The binder covered a patch of a cyanoglobin family protein from Hydrogenobacter made up of short helical stretches, a strand and the loops beside them. This surface offered exposed backbone, hydrophobic side chains and several arginines. All structures and binding effects described here were computed, and experiments would be needed to confirm them.

Target sequence: MRRYILGTLALLASAGFMLSSCGGSSSAQSPFERLGGEAGIRKVVDDAVPCLATDPNIGIFFRGLSADSLERIKVCLTKQLCAAAGGPCTFPTTITYTSPVDGVQRTFTCRPMRAAHQGMVGPDGKGIANDDVDSFKACVQKSMQKNGVPDDLQQAVLNILESQRNDVVDDRNK

Starting binder, a 70-residue minibinder: MRKYFKLLKEAVKDPKTKELFVEFLKKNGGGLLEKVLEEDDPEDSIDFSDEWLKKIWEEFQKFLKEKKKQ

Here is the predicted structure of the unmutated complex.
Amino acid sequence: MRRYILGTLALLASAGFMLSSCGGSSSAQSPFERLGGEAGIRKVVDDAVPCLATDPNIGIFFRGLSADSLERIKVCLTKQLCAAAGGPCTFPTTITYTSPVDGVQRTFTCRPMRAAHQGMVGPDGKGIANDDVDSFKACVQKSMQKNGVPDDLQQAVLNILESQRNDVVDDRNK
Amino acid sequence: MRKYFKLLKEAVKDPKTKELFVEFLKKNGGGLLEKVLEEDDPEDSIDFSDEWLKKIWEEFQKFLKEKKKQ
């Protein structure tokens, strides 16, 4: 099938100039492809977690999470970034994951950003604050740098995270 | 449902105990725990390790004891 498709496109090379024009526009990789697809995004997410869990601002919101719940969060964030970076994902969505505790596949529903983040208990009783979002962005940026992500792509991901600030920061902190 | 989660969920049904639990969580970084305790469908919720929940329960009992002295 792939050989037939390539052969067909070659035989249709009568639009060679137009293919050059389309090729020029198709020569740019999407942010999703530049991040290394879903697997590359997952690696950035994984490498951010140690920074998040030990952060003096946001770390309290990661305390006590089960291994299953941390996996659920990692998969949900991966899907969110996949969708926002132009990948073949939707968000919010229901995911499947393999439990790191017992190896059983389970489902989990990723909530919209507002529903997932409003109503937590932070140090002042008001939940997630602006400095927690700042810490999240800093930890993700450090992970991208560790993973060799180019600066322009780092800024694109940080802009995606920034766009979520109003939904993530608790209304009591506004 | 796990023992310490059930104990916490039952305890916070009392409004006074819930207020004290929120006060306790400010110091102890329970973050998401109180939000999850309020949910009706815990199966599709974020959950916590049994070891950590036991620690939270035990520290909360100590906190309540100190509040009775005041």

In the starting model, the binder's second and third helices lay against the target segment from A115 to G125. The binder loop from D44 to S49 reached target G64 to I73 on one side and the strand carrying F108 and T109 on the other. Each variant was made from the working design, the best one up to that point, and compared with it.

E34->L, in the binder's third helix, gave a predicted gain and was carried forward. Both glutamate and leucine packed against target V121, but leucine is the more natural partner for a valine and probably avoided the cost of partly burying a charge. Nearby, binder G31 gained a backbone hydrogen bond with target I60, and binder K35 packed against target Q118.

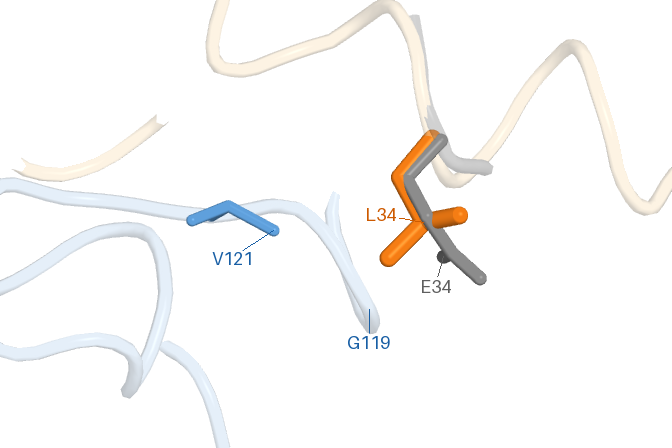
E34->L beside target G119 and V121, with the old side chain in gray, the new one in orange and target residues in blue. Throughout, dashed lines are the polar contacts of just the one model drawn; some don't hold up in repeat predictions, and the text doesn't count them.

With S49->D, in the loop before the fourth helix, computed binding went up, and this change also joined the working design. The position kept its backbone hydrogen bond to target G64, while binder D47 gained a salt bridge with target R72 and binder V22 packed against target V121. Aspartate made no new contact itself, so any benefit may have come from settling the loop or adding negative charge near an arginine-bearing surface.

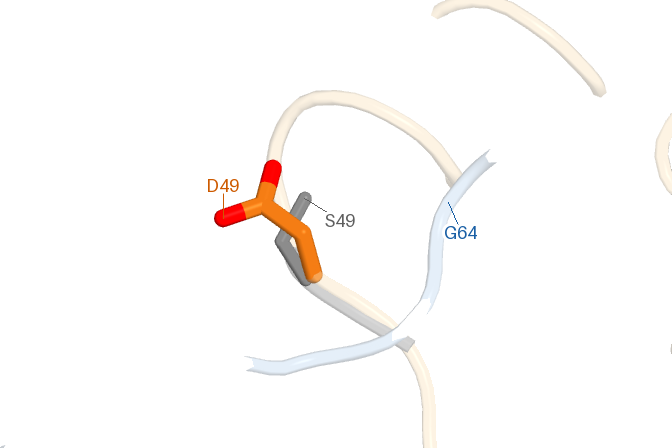
S49->D next to target G64.

D44->N, at the other end of that loop, left predicted binding about the same and was not kept. Aspartate had hydrogen-bonded to both the side chain and backbone of target T109; asparagine kept the backbone bond and packed against target F108 and T109. The salt bridge from binder D47 to target R72 disappeared without evident cost.

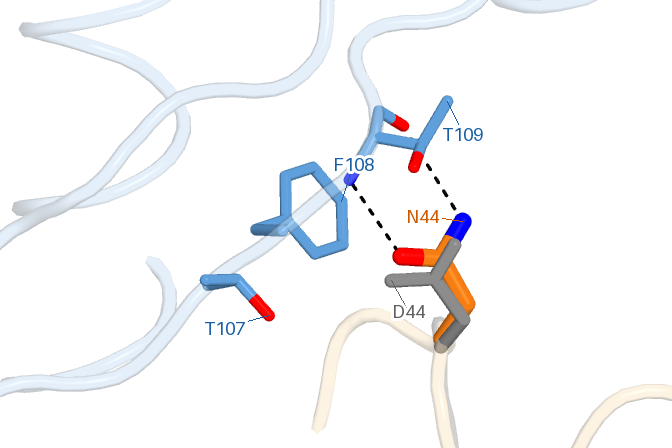
D44->N beside target T107, F108 and T109.

L34->I performed on a par with the working design in silico, so leucine stayed. Isoleucine packed against target M120 as well as V121, while binder G31 lost its bond to target I60. Hydrophobic character seemed to matter more here than the side chain's exact shape.

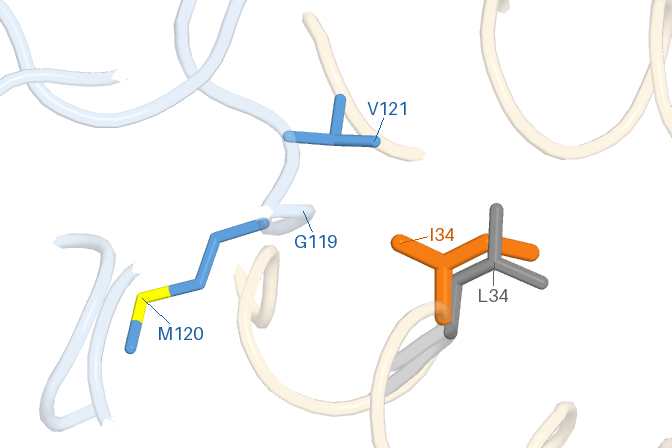
L34->I near target G119, M120 and V121.

E39->D, in the loop after the third helix, made no appreciable difference to computed binding and was set aside. The shorter acid still formed the salt bridge with target R111, and the backbone of binder D44 gained a hydrogen bond to the same arginine. Either acid apparently had enough reach.

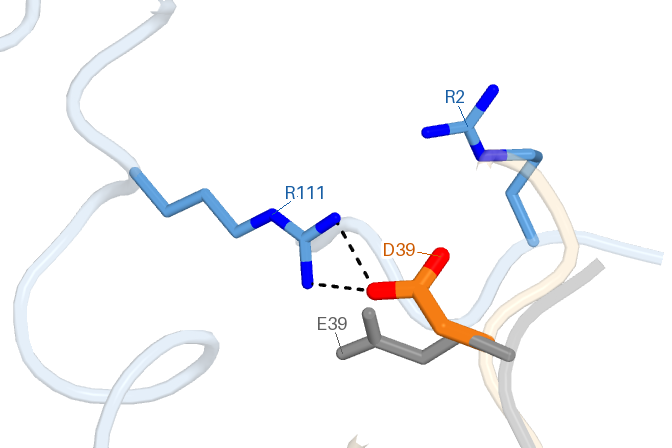
E39->D with target R2 and R111.

For G29->V, in the turn between the second and third helices, predicted binding was much weaker. Both residues only grazed target I60 and R63, but with valine, binder G30 and G31 lost their backbone bonds to target I60, and binder V22 left target V121. Glycine can take backbone angles that a branched residue resists, so valine probably distorted the turn.

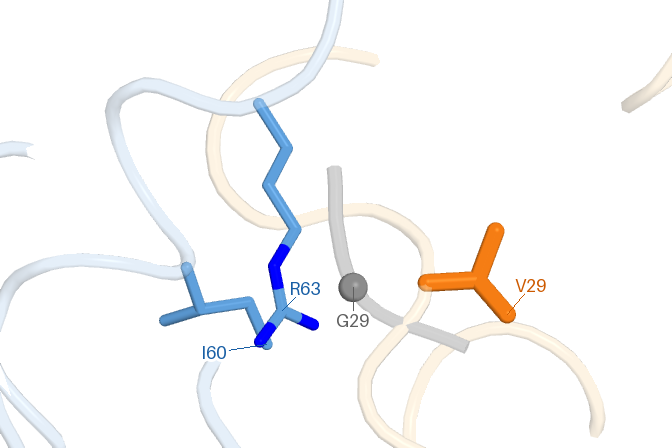
G29->V near target I60 and R63.

K26->L, in the second helix, underperformed in silico. Lysine had lain along target P123, D124 and G125, whereas leucine reached only P123 and D124. The bonds from binder G30 and G31 to target I60 were lost, as was the packing of binder V22 on target V121. A purely hydrophobic side chain may have been a poor match for this largely polar loop.

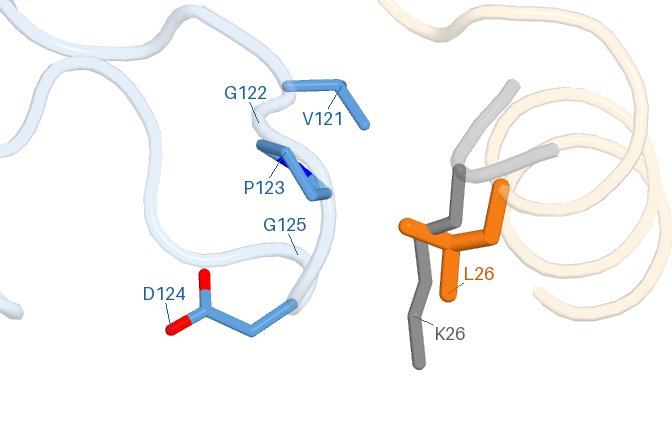
K26->L against the target loop from V121 to G125.

K26->R held computed binding roughly level, and lysine was retained. Arginine covered the same stretch, target P123 to G125, and added a hydrogen bond to the backbone of P123. Such a bond may gain little where water can provide an equivalent.

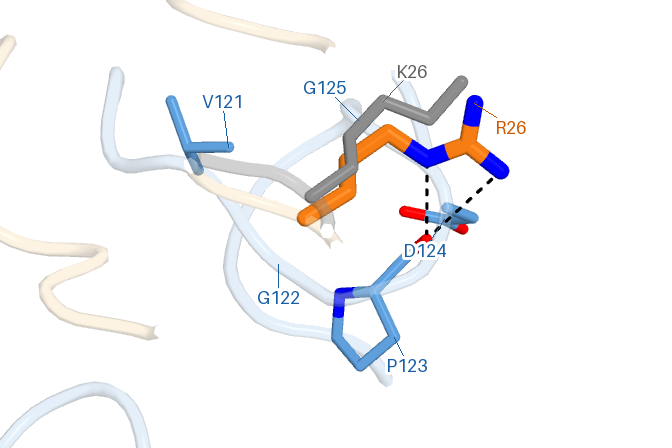
K26->R against the target loop from V121 to G125.

D47->N, in the middle of the binder's long loop, was predicted to diminish binding. Aspartate had hydrogen-bonded to target S66 and S69 and formed a salt bridge with R72. Asparagine kept backbone bonds to S66, but lost S69 and made only a hydrogen bond to R72. Binder I46 gained a backbone bond to target S66, while binder D44 let go of target T109. Since the salt bridge had vanished harmlessly with D44->N, the wider disruption of hydrogen bonds was the likelier cause.

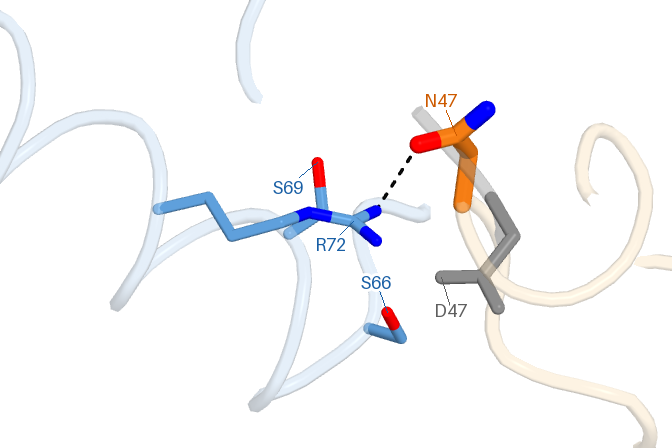
D47->N among target S66, S69 and R72.

L32->R, at the start of the third helix, outperformed the working design in silico and was adopted. Leucine had packed against target M120. Arginine kept that contact, packed against target F61 too, and hydrogen-bonded to the F61 backbone. Its long stem and polar tip apparently served both purposes, outweighing the loss of binder G30's bond to target I60 and binder V22's contact with target V121.

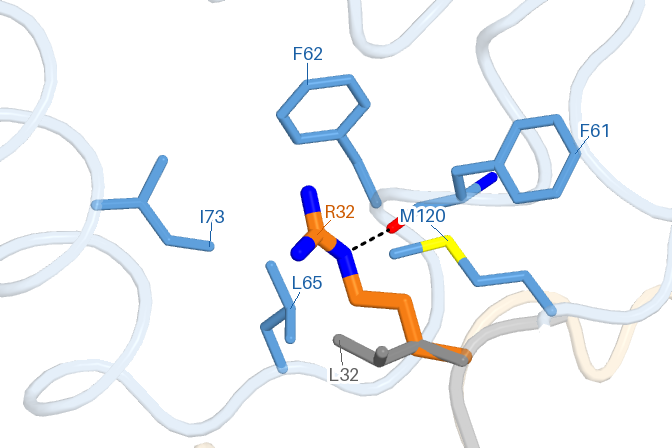
L32->R among target F61, F62, L65, I73 and M120.

F48->I brought a large predicted loss. The phenylalanine ring had rested on target G64 and L65, which isoleucine hardly reached. Binder D44 and S45 lost their hydrogen bonds to target T109 and R72, respectively, and binder K35 came close to the like-charged target R111. The flat ring probably seated the whole loop in a way that a smaller, branched side chain could not.

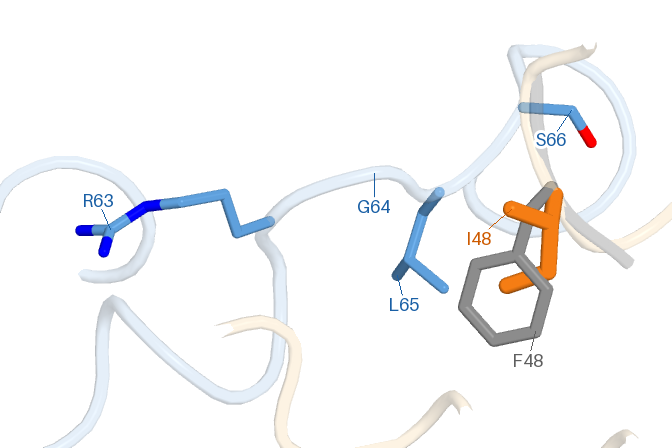
F48->I beside target R63, G64, L65 and S66.

Computed binding was essentially unmoved by K18->E, in the second helix, and the change was dropped. Neither residue made a lasting contact with the target, consistent with the charge reversal going unnoticed.

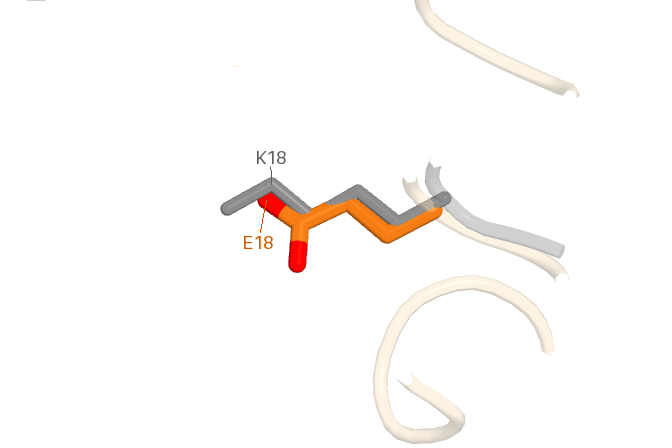
K18->E, with no target residue close enough to be drawn.

With G31->M, just before the third helix, computed binding went down sharply. Methionine preserved glycine's backbone hydrogen bond with target V121 and added packing against target I60, F61 and V121 to P123. However, binder K35 lost its packing on target Q118 and M120. The extra bulk probably wedged apart surfaces that had fitted closely.

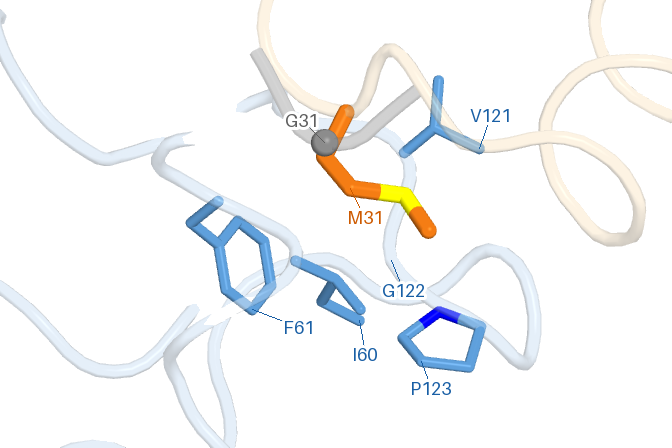
G31->M between target I60 and F61 and the loop from V121 to P123.

K26->Q produced neither a predicted gain nor a loss, and it was not taken up. Glutamine lay along target P123 to G125 as lysine had and, like arginine, bonded to the P123 backbone. A positive charge therefore seemed unnecessary here.

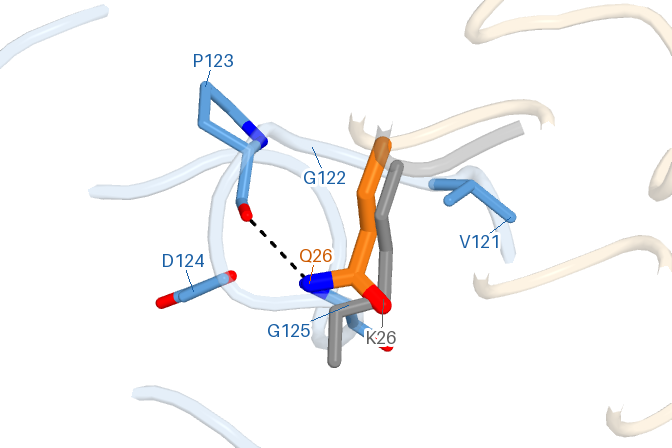
K26->Q against the target loop from V121 to G125.

L25->A, in the second helix, underperformed by a wide margin in silico. Leucine had packed against target V121, whereas alanine made no stable target contact. Binder K35 also came away from target A116 and Q118, and binder D44 lost its bond to the backbone of target T109. Removing this hydrophobic support likely loosened the fit well beyond V121.

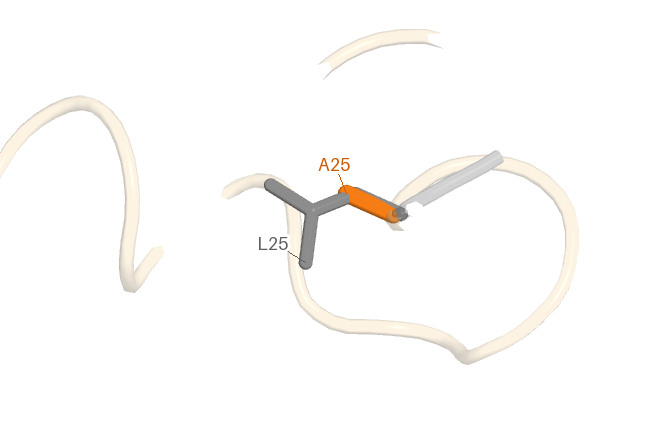
L25->A with the old binder overlaid on the new pose and no target residue close enough to be drawn.

Predicted binding was weaker after R32->N. Asparagine still touched target M120 but gave up both the packing and the backbone hydrogen bond at target F61. Binder K35 and I46 lost their packing on target M120 and F108, respectively. Leucine had also failed to engage F61, suggesting that arginine's advantage required length as well as polarity.

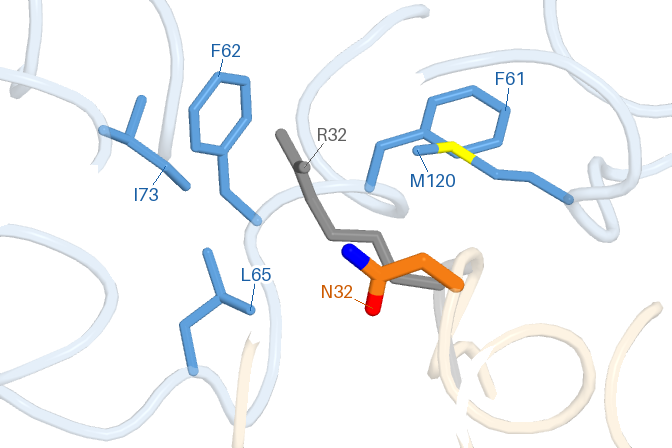
R32->N among target F61, F62, L65, I73 and M120.

G31->K was predicted to diminish binding greatly. The complex could not be modelled with confidence, so no contacts could be compared with glycine's backbone bond to target V121. Together with the methionine result, this suggested too little room for a long side chain, charged or not.

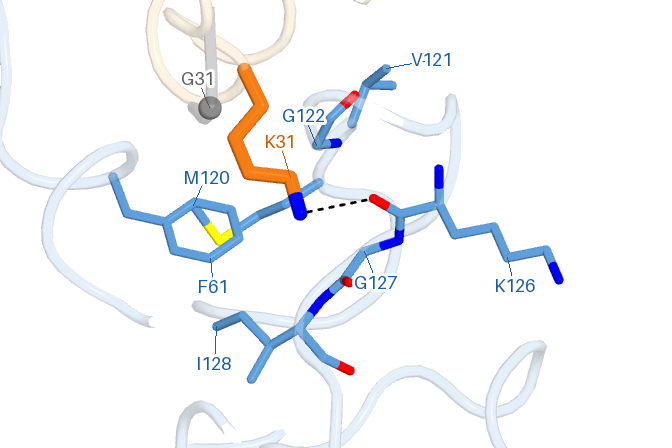
G31->K near target F61, M120, V121 and G122.

K26->T came out about even in silico, leaving lysine in place. Threonine touched only target P123, so lysine's contacts with target D124 and G125 appeared dispensable. Leucine's shorter reach was thus unlikely to explain its predicted loss; what the tolerated residues shared was a polar group.

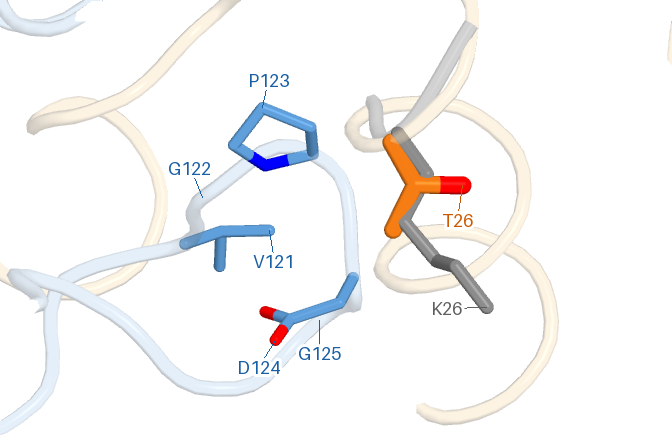
K26->T against the target loop from V121 to G125.

The best design overall carried L32->R/E34->L/S49->D. Its predicted binding was much stronger than that of the starting binder, and its interface was modelled with confidence.

Final binder: MRKYFKLLKEAVKDPKTKELFVEFLKKNGGGRLLKVLEEDDPEDSIDFDDEWLKKIWEEFQKFLKEKKKQ

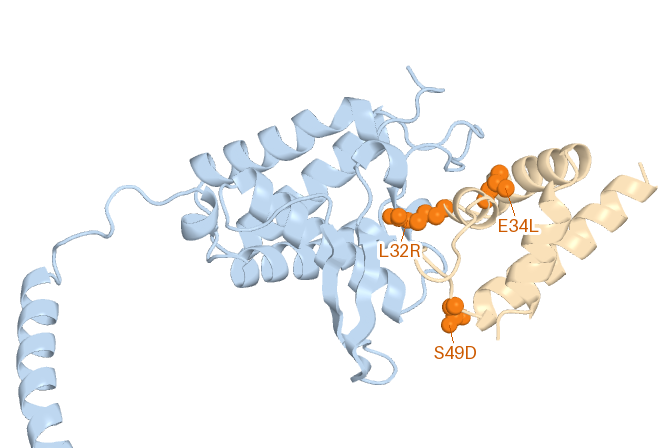
The final complex, with the target in pale blue, the binder in pale orange and the side chains that differ from the start as orange spheres.

For this target, the predictions favored a binder that surrounded target V121 with hydrophobic side chains: leucine at binder position 25 and leucine or isoleucine at 34. They favored glycine at 29 and 31, in the turn that brought the binder's backbone up to target V121, and arginine at 32 to span target F61 and M120. In the long binder loop, they favored the ring of F48 over target G64 and L65, aspartate at 47 facing target S66, S69 and R72, and aspartate over serine at 49. Binder K35, I46 and W52 also lined the modelled interface, but were never varied.

There was more freedom at binder position 26, which accepted every polar residue tried, at 39, where either acid paired with target R111, and at 44, which took aspartate or asparagine. The predictions argued against adding bulk at the binder's turn glycines, shrinking L25, F48 or R32, neutralizing D47, or placing leucine at 26 or glutamate at 34.